A binder for this site must satisfy two kinds of chemistry at once. The target, a FaeA-like family protein from Budviciaceae, presents a largely helical surface on which acidic side chains lie next to alanines and larger hydrophobic residues. Carboxylates are costly to bury without a partner, whereas nonpolar surface is best covered closely enough to exclude water.

The target sequence is: MINNNKTGEKVTKGAMITEEILDTLIEQCAARYAMVKEKVSLSGDISDETLRLIGPTTNDIAEICVINVYQARYYLLKLMEEGRVLKTGVKKGYPLHWWLIGAEK

The starting binder is a nanobody: QWQLVESGGGLVQAGGSLRLSCTASGFIFRIRLMGWYRQTAGNEREWVAFISRKGRTIYADSVKGRFTISRDNAKNTVYLQMNSLKPEDTAVYYCATYKAYNIFDPSWGQGTPVTVSS

The predicted pose of the binder on its target:
């Protein structure tokens, strides 16, 4: 299905999945921040340790968006390349965790 | 300028139900993450539930299965249906919203008190 955005451009299936992932990150990050805001120092700079405690995993995002984990990883990495999300560094035995980069607009 | 007005609070017996409403004005409601928080005396506000602009819901563990958040974009209204109420649900309930990209500083209304008696 192709949808136009507010500029009249065609919206691909990939752009629709990306939008759903971003909506999911907004709701998940807001909820997780709300649950822990007084226990950890959270700002725009979140450490890998904190992110592993509170951030949604790739699998969490895949389940909520109803896509497979490979699709979720692919689009999350694309969002990271675009500067829209952060991820944890690789650590053996630990999944990647993701966080939305806040932008005032 | 903007306003969030909660209603529907009151006194109810344990096991009972209440439905809270929150009507919004002064901002574009349909694009906002909306939610509910609650606060007991001497404690900080505790998150209860969120509903995204597309209707996806998330709940705190303490209310999962008992509370349902919903929204009606035509009426600029978010609801919290509270079932199987327990005395520990006693609190002032606040409707909340976030600006699209600022998850650190929610805006909220004046609150509506809910008391659950044993």
């Amino acid at each position: 299905m192709i949808n136009n955005n507010k500029t009249g451009e065609k919206v691909t299936k990939g752009a629709m999945i990306t939008e759903e992932i971003l909506d999911t990150l907004i709701e998940q990050c807001a909820a997780r921040y709300a649950m822990v805001k007084e226990k950890v120092s959270l700002s725009g700079d979140i450490s890998d340790e904190t992110l592993r405690l509170i951030g949604p995993t790739t699998n969490d995002i895949a389940e909520i968006c109803v896509i497979n984990v490979y699709q979720a990883r692919y689009y999350l990495l694309k969002l990271m390349e675009e500067g829209r999300v952060l991820k944890t560094g690789v650590k053996k035995g630990y999944p990647l965790h993701w966080w939305l980069i806040g932008a005032e607009k | 300028q903007w306003q969030l007005v909660e209603s529907g609070g009151g006194l109810v017996q344990a096991g009972g139900s209440l439905r809270l409403s929150c009507t919004a004005s002064g901002f574009i409601f349909r694009i906002r993450l909306m939610g509910w928080y609650r606060q007991t005396a001497g404690n900080e506000r505790e998150w209860v539930a969120f509903i995204s602009r597309k209707g996806r819901t998330i709940y705190a563990d303490s209310v999962k299965g008992r509370f349902t958040i919903s929204r009606d974009n035509a009426k600029n209204t978010v609801y919290l249906q509270m079932n199987s109420l327990k005395p520990e649900d006693t609190a002032v309930y606040y409707c909340a919203t976030y600006k699209a990209y600022n998850i650190f500083d929610p805006s909220w209304g004046q609150g509506t008190p809910v008391t659950v008696s044993s």

Every structure here is computed, and every verdict on binding comes from a prediction rather than a measurement. Residues are numbered sequentially along each chain, not by an antibody scheme.

In the starting model, the binder's Arg53, Lys54 and Arg56, all in the CDR2 loop, form salt bridges with an acidic patch made of target Glu19, Glu20, Asp23 and Glu27. Binder Leu33, Trp47, Phe50, Ile58, Ile103 and Phe104 cover the target from Ile26 to Met35. Each variant is made from, and compared with, the best design so far, called the parent.

The first variant has isoleucine in place of Phe50, tyrosine in place of Arg53 and valine in place of Ile58. It is predicted to bind far more weakly. In the parent, these CDR2 positions cover target Glu27, Ala30 and Ala31 and pair with Glu19 and Asp23. The variant cannot be placed reliably, so its contacts are unknown. Smaller hydrophobic side chains and a lost positive charge could both contribute.

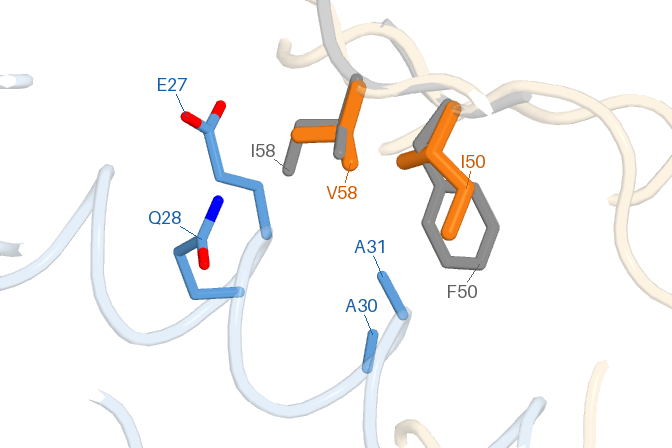
Valine in place of Ile58 and isoleucine in place of Phe50, laid onto the parent's pose near target Glu27, Ala30 and Ala31, with old side chains gray, new ones orange and target residues blue. The close-ups each come from a single predicted structure, whose polar contacts are dashed; the text counts only contacts that most of the models share.

With arginine in place of Phe50, tyrosine in place of Ser52 and lysine in place of Ile58, the binder underperforms badly in silico. No dependable pose emerges. The changes put charge where the parent covers target Ala30 and Ala31, and a large ring where serine only grazes target Glu27, but their effects cannot be separated.

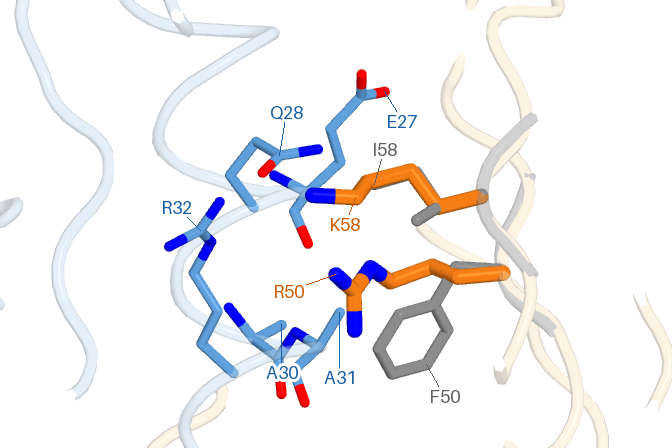
Lysine in place of Ile58 and arginine in place of Phe50, laid onto the parent's pose beside target Glu27, Ala30 and Ala31.

Next come proline in place of Arg32, lysine in place of Ile58 and valine in place of Ile103. The modelled interface improves, and this variant becomes the parent. In CDR1, Arg32 has no steady partner, whereas proline rests against target Ile26. In CDR3, Ile103 meets target Cys29 and Ala30, whereas valine meets Ile26, Ala30 and Leu100. Lysine at 58 keeps the contact with target Ala31 but not Glu27.

The pose also shifts. Binder Arg30 gains salt bridges to target Glu19 and Asp23, while Arg53 loses its bridge to Glu19 and Arg56 its bridge to Glu20. The gain may reflect this overall reseating more than any single change.

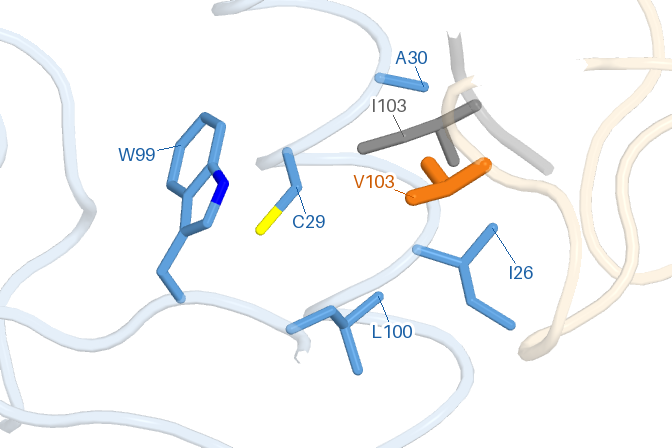
Valine in place of Ile103, with target Ile26, Cys29, Ala30, Trp99 and Leu100.

Lysine in place of Arg30, histidine in place of Leu33 and methionine in place of Arg56 give a variant predicted to bind much worse. It has no trustworthy pose. In the parent, Arg30 pairs with target Glu19 and Asp23, Leu33 lies against Ile26 and Glu27, and Arg56 pairs with Glu27. Removing a charge while making a nonpolar contact more polar plausibly harms both kinds of interaction.

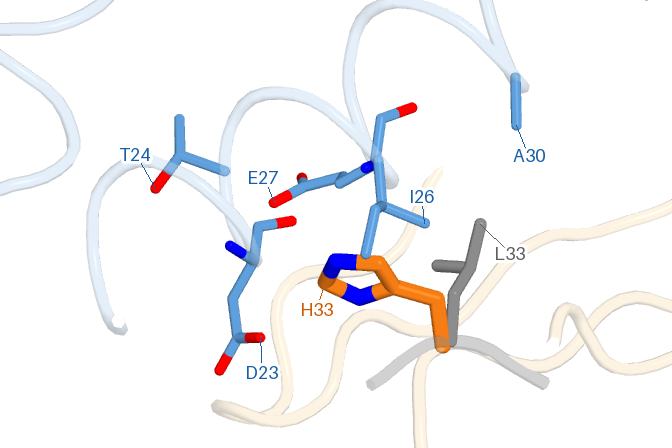
Histidine in place of Leu33, laid onto the parent's pose near target Asp23, Ile26, Glu27 and Ala30.

With threonine in place of Lys99 in CDR3, the binder is predicted to bind far more tightly, and the change is carried forward. Either side chain only brushes target Ile26, so direct contact does not explain the gain. Elsewhere, binder Leu33 gains contact with target Ala30 and Ala31, while binder Arg30 and Trp47 lose some contacts. Threonine may act indirectly, perhaps by shaping the loop or removing a charge near nonpolar surface.

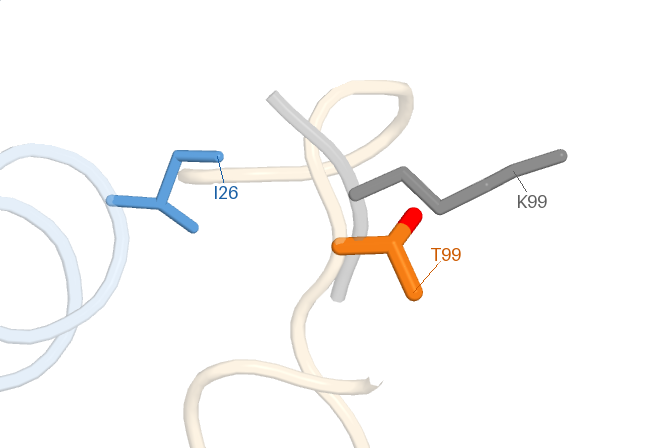
Threonine in place of Lys99, beside target Ile26.

When histidine is put in place of Ser52, the modelled interface deteriorates sharply. Both side chains touch target Glu27. However, binder Leu33 loses its new contacts with target Ala30 and Ala31, while binder Arg30 and Trp47 recover their earlier ones. A reasonable inference is that this CDR2 position has little room, and that the ring disturbs the fit nearby.

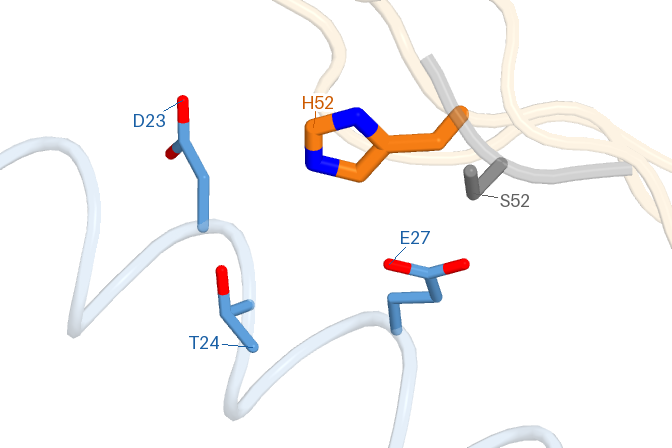
Histidine in place of Ser52, with target Asp23, Thr24 and Glu27.

A CDR3 variant carries isoleucine in place of Ala100, arginine in place of Tyr101 and tyrosine in place of Phe104. It outperforms the parent in silico and replaces it. Isoleucine settles against target Ile26, which alanine scarcely reaches. Arginine only skims target Ala103, where the old tyrosine has no steady contact.

Binder Tyr104 keeps the phenylalanine's contacts with target Cys29, Tyr33 and Trp99 and adds Ala30 and Gly102. It also forms hydrogen bonds to target Trp99 and the backbone of Leu100, illustrating what a hydroxyl can add to a ring. Meanwhile, binder Arg30 regains its bridge to target Asp23, and Arg53 loses one to Glu20. The credit belongs to the changes as a group.

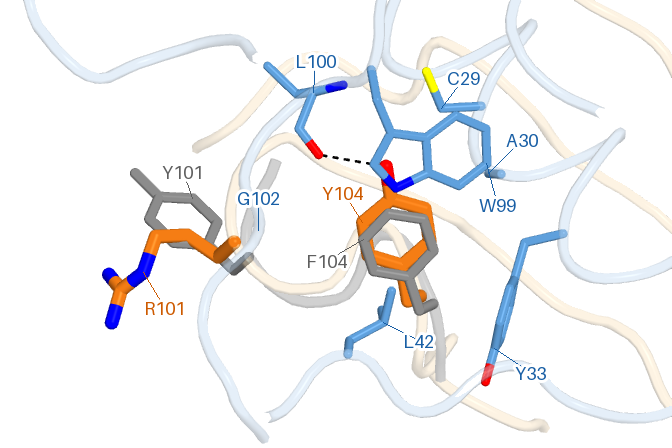
Tyrosine in place of Phe104 and arginine in place of Tyr101, with target Cys29, Tyr33, Trp99, Leu100 and Gly102.

Histidine in place of Arg30, tryptophan in place of Leu33 and leucine in place of Val103 make predicted binding much weaker. The model finds no reliable arrangement. Histidine, being mostly neutral, is probably a poor partner for target Glu19 and Asp23, and the larger side chains may crowd target Ala30, which both original hydrophobic residues touch.

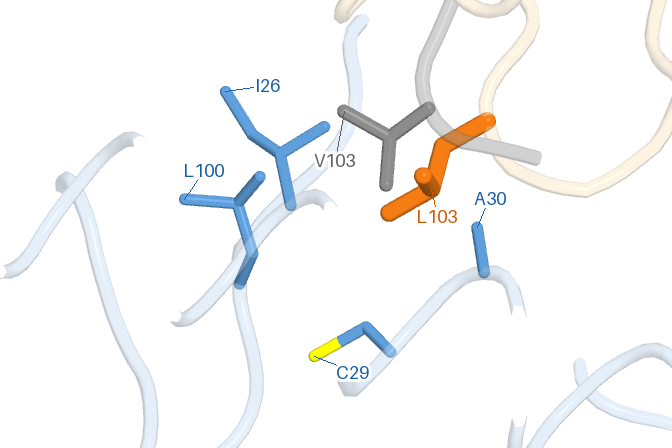
Leucine in place of Val103, with target Ile26, Cys29, Ala30 and Leu100.

Another variant combines tyrosine in place of Lys54 with tryptophan in place of both Thr99 and Val103. It is predicted to bind far worse. Position 54 trades its salt bridge to target Glu20 and hydrogen bond to the Ile64 backbone for contact with Met16 and a hydrogen bond to Glu19. The tryptophan at 99 finds no steady partner, while that at 103 extends onto target Cys29, Tyr33 and Trp99. The pose shifts, and binder Arg30 loses its bridge to target Asp23. Broader contact at one position need not mean a better interface.

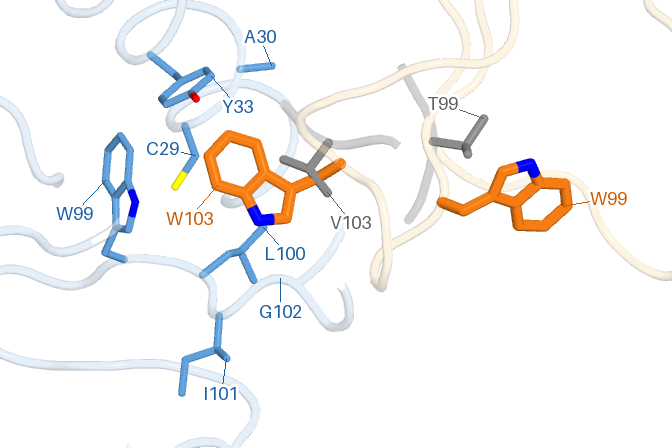
Tryptophan in place of both Val103 and Thr99, with target Cys29, Ala30, Tyr33, Trp99 and Leu100.

With threonine in place of Pro32, phenylalanine in place of Ser52 and tyrosine in place of Val103, the design underperforms in silico. Each new side chain reaches more of the target: threonine adds Glu27, phenylalanine adds Ala31, and tyrosine adds Cys29, Ala103 and a hydrogen bond to the Leu100 backbone. Yet binder Arg56 loses target Glu27 and Ile64, and Arg53 switches its salt bridge from Asp23 to Glu20. The added bulk may come at the expense of charge pairing.

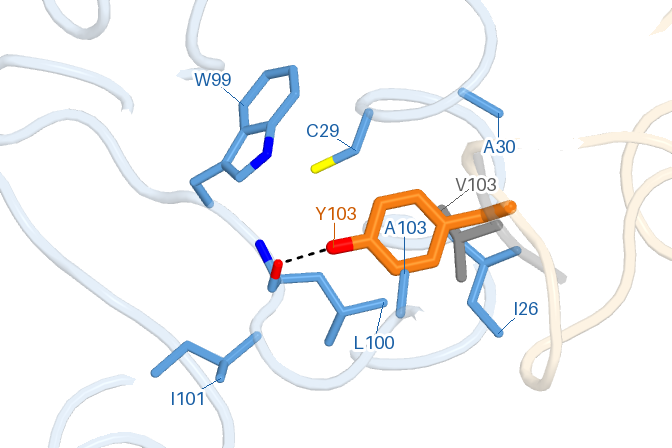
Tyrosine in place of Val103, with target Ile26, Cys29, Ala30, Leu100 and Ala103.

Tyrosine in place of Lys54, now on its own, is predicted to weaken binding greatly. The variant has no credible pose. Since nothing else changes, the parent's lysine appears important, most likely because its amino group can both pair with target Glu20 and donate a hydrogen bond to the Ile64 backbone.

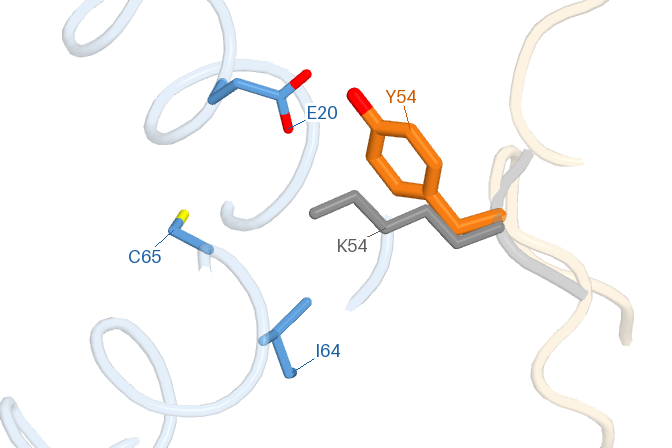
Tyrosine in place of Lys54, laid onto the parent's pose near target Glu20, Ile64 and Cys65.

Given lysine in place of both Arg30 and Arg56, and proline in place of Arg101, the modelled interface deteriorates severely. Lys30 keeps the salt bridges to target Glu19 and Asp23 but not arginine's close packing. Lys56 hardly reaches target Glu27 and Ile64, and its salt bridge is gone. The new proline remains at the margin, and binder Pro32 loses contact with target Asp23. Charge alone may not replace arginine's reach and flat guanidinium group, although proline could also distort CDR3.

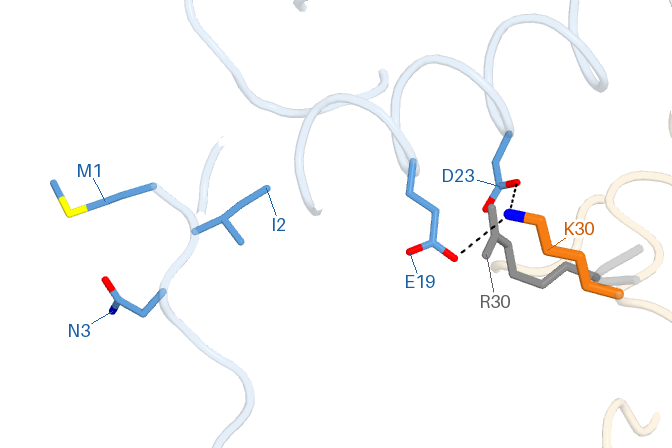
Lysine in place of Arg30, with target Glu19 and Asp23.

Tyrosine in place of Lys58, alanine in place of Ile100 and leucine in place of Tyr104 leave predicted binding about the same, and the parent is retained. Leucine touches target Tyr33 and Leu42 but lacks the tyrosine's hydrogen bonds. Alanine gives up target Ile26, while its backbone hydrogen-bonds to that of target Ala103. Position 58 leaves target Met35 for Glu27 and Ala31, with hydrogen bonds to Glu27 and Gln28. Gains in CDR2 may offset losses in CDR3.

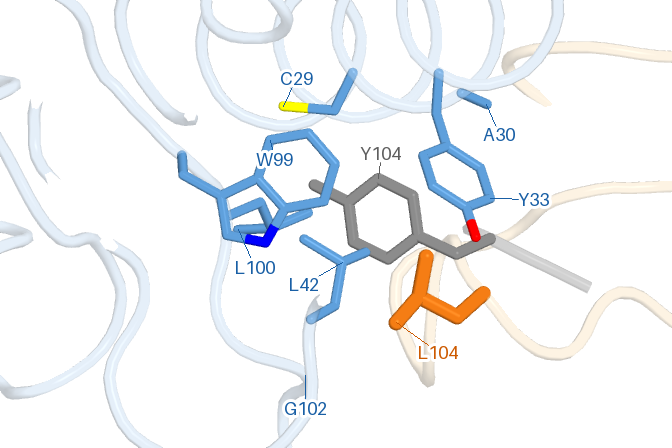
Leucine in place of Tyr104, with target Cys29, Tyr33, Leu42, Trp99 and Leu100.

A variant with only phenylalanine in place of Val103 is predicted to bind more weakly. The ring retains contact with target Ile26 and Leu100 but loses Ala30. Compact valine seems to fit among these residues better than a larger hydrophobic group does.

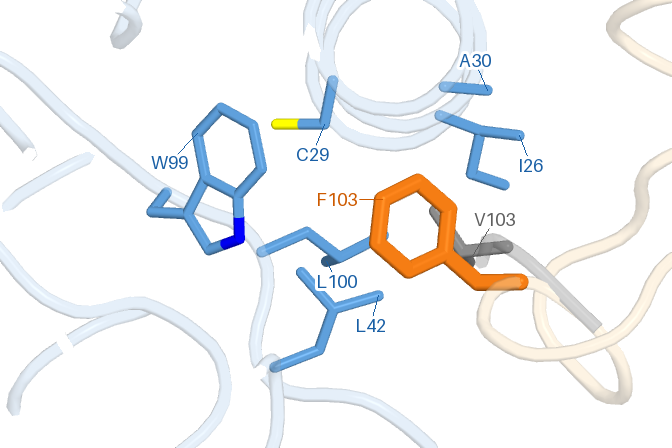
Phenylalanine in place of Val103, with target Ile26, Ala30 and Leu100.

The combination of asparagine in place of Arg30, lysine in place of Ser52 and glutamine in place of Arg56 underperforms by a wide margin in silico. The neutral amides make only glancing contacts, forfeiting the arginines' salt bridges to target Glu19, Asp23 and Glu27. In a shifted pose, Lys52 leaves target Glu27 to pair with Glu20, touch Asp23 and hydrogen-bond to Thr24. The new charge apparently cannot make up for those removed.

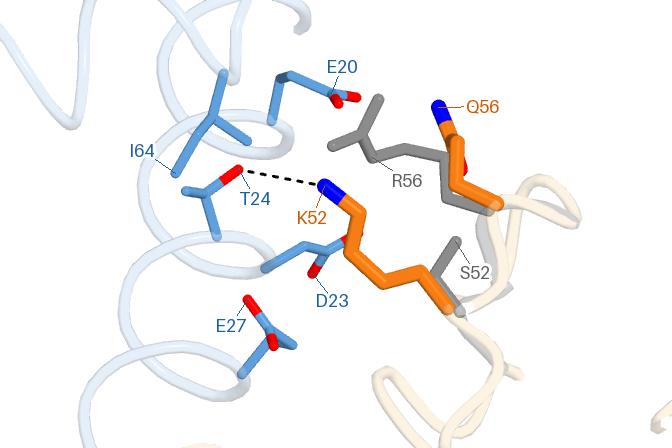
Lysine in place of Ser52 and glutamine in place of Arg56, with the parent laid onto the new pose near target Glu20, Asp23, Thr24 and Glu27.

With tryptophan in place of Phe50, the binder is predicted to bind worse. The larger ring keeps target Ala31 and Ala34 and adds Met35. However, binder Lys58 loses its own contact with that methionine, and Arg30 no longer lies closely against target Asp23. Tryptophan seems to displace a neighbor more than it adds coverage.

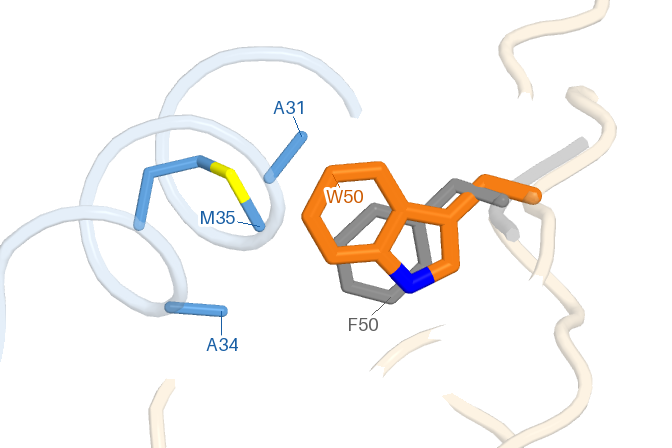
Tryptophan in place of Phe50, with target Ala31, Ala34 and Met35.

The best design overall therefore carries Pro32, Lys58, Thr99, Ile100, Arg101, Val103 and Tyr104. Its interface is modelled with confidence, and it is predicted to bind far more tightly than the starting nanobody.

Its sequence is: QWQLVESGGGLVQAGGSLRLSCTASGFIFRIPLMGWYRQTAGNEREWVAFISRKGRTKYADSVKGRFTISRDNAKNTVYLQMNSLKPEDTAVYYCATYTIRNVYDPSWGQGTPVTVSS

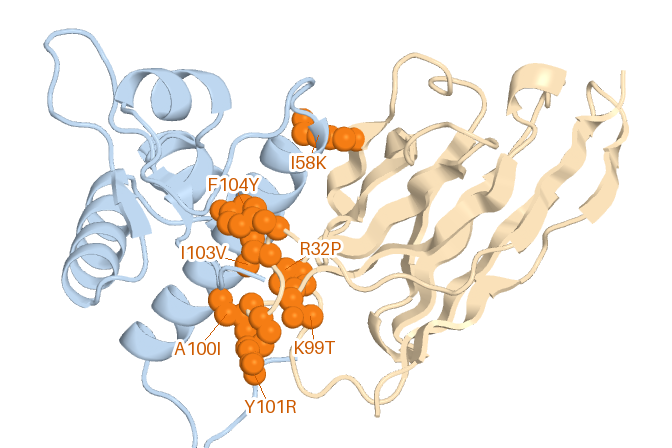
The whole final complex, with the target pale blue, the binder pale orange and the side chains that differ from the start as orange spheres.

Against the target's acidic patch, the predictions favor long, positive binder side chains: Arg30 for Glu19 and Asp23, Arg53 for Asp23, Lys54 for Glu20 and Arg56 for Glu27. Every variant that replaces any of them fares much worse, although only Lys54 is tested alone.

Over the nonpolar surface, the predictions favor a close fit from binder Pro32, Leu33, Phe50, Ile100 and Val103. Tyr104 adds packing and hydrogen bonds, though leucine is tolerated there alongside other changes. Serine suits position 52, and threonine is strongly preferred to lysine at 99 despite making little contact. The changes to avoid, by these predictions, are removing positive charge opposite the acids and adding bulk at binder positions 50, 52 and 103, even when the larger side chain touches more of the target.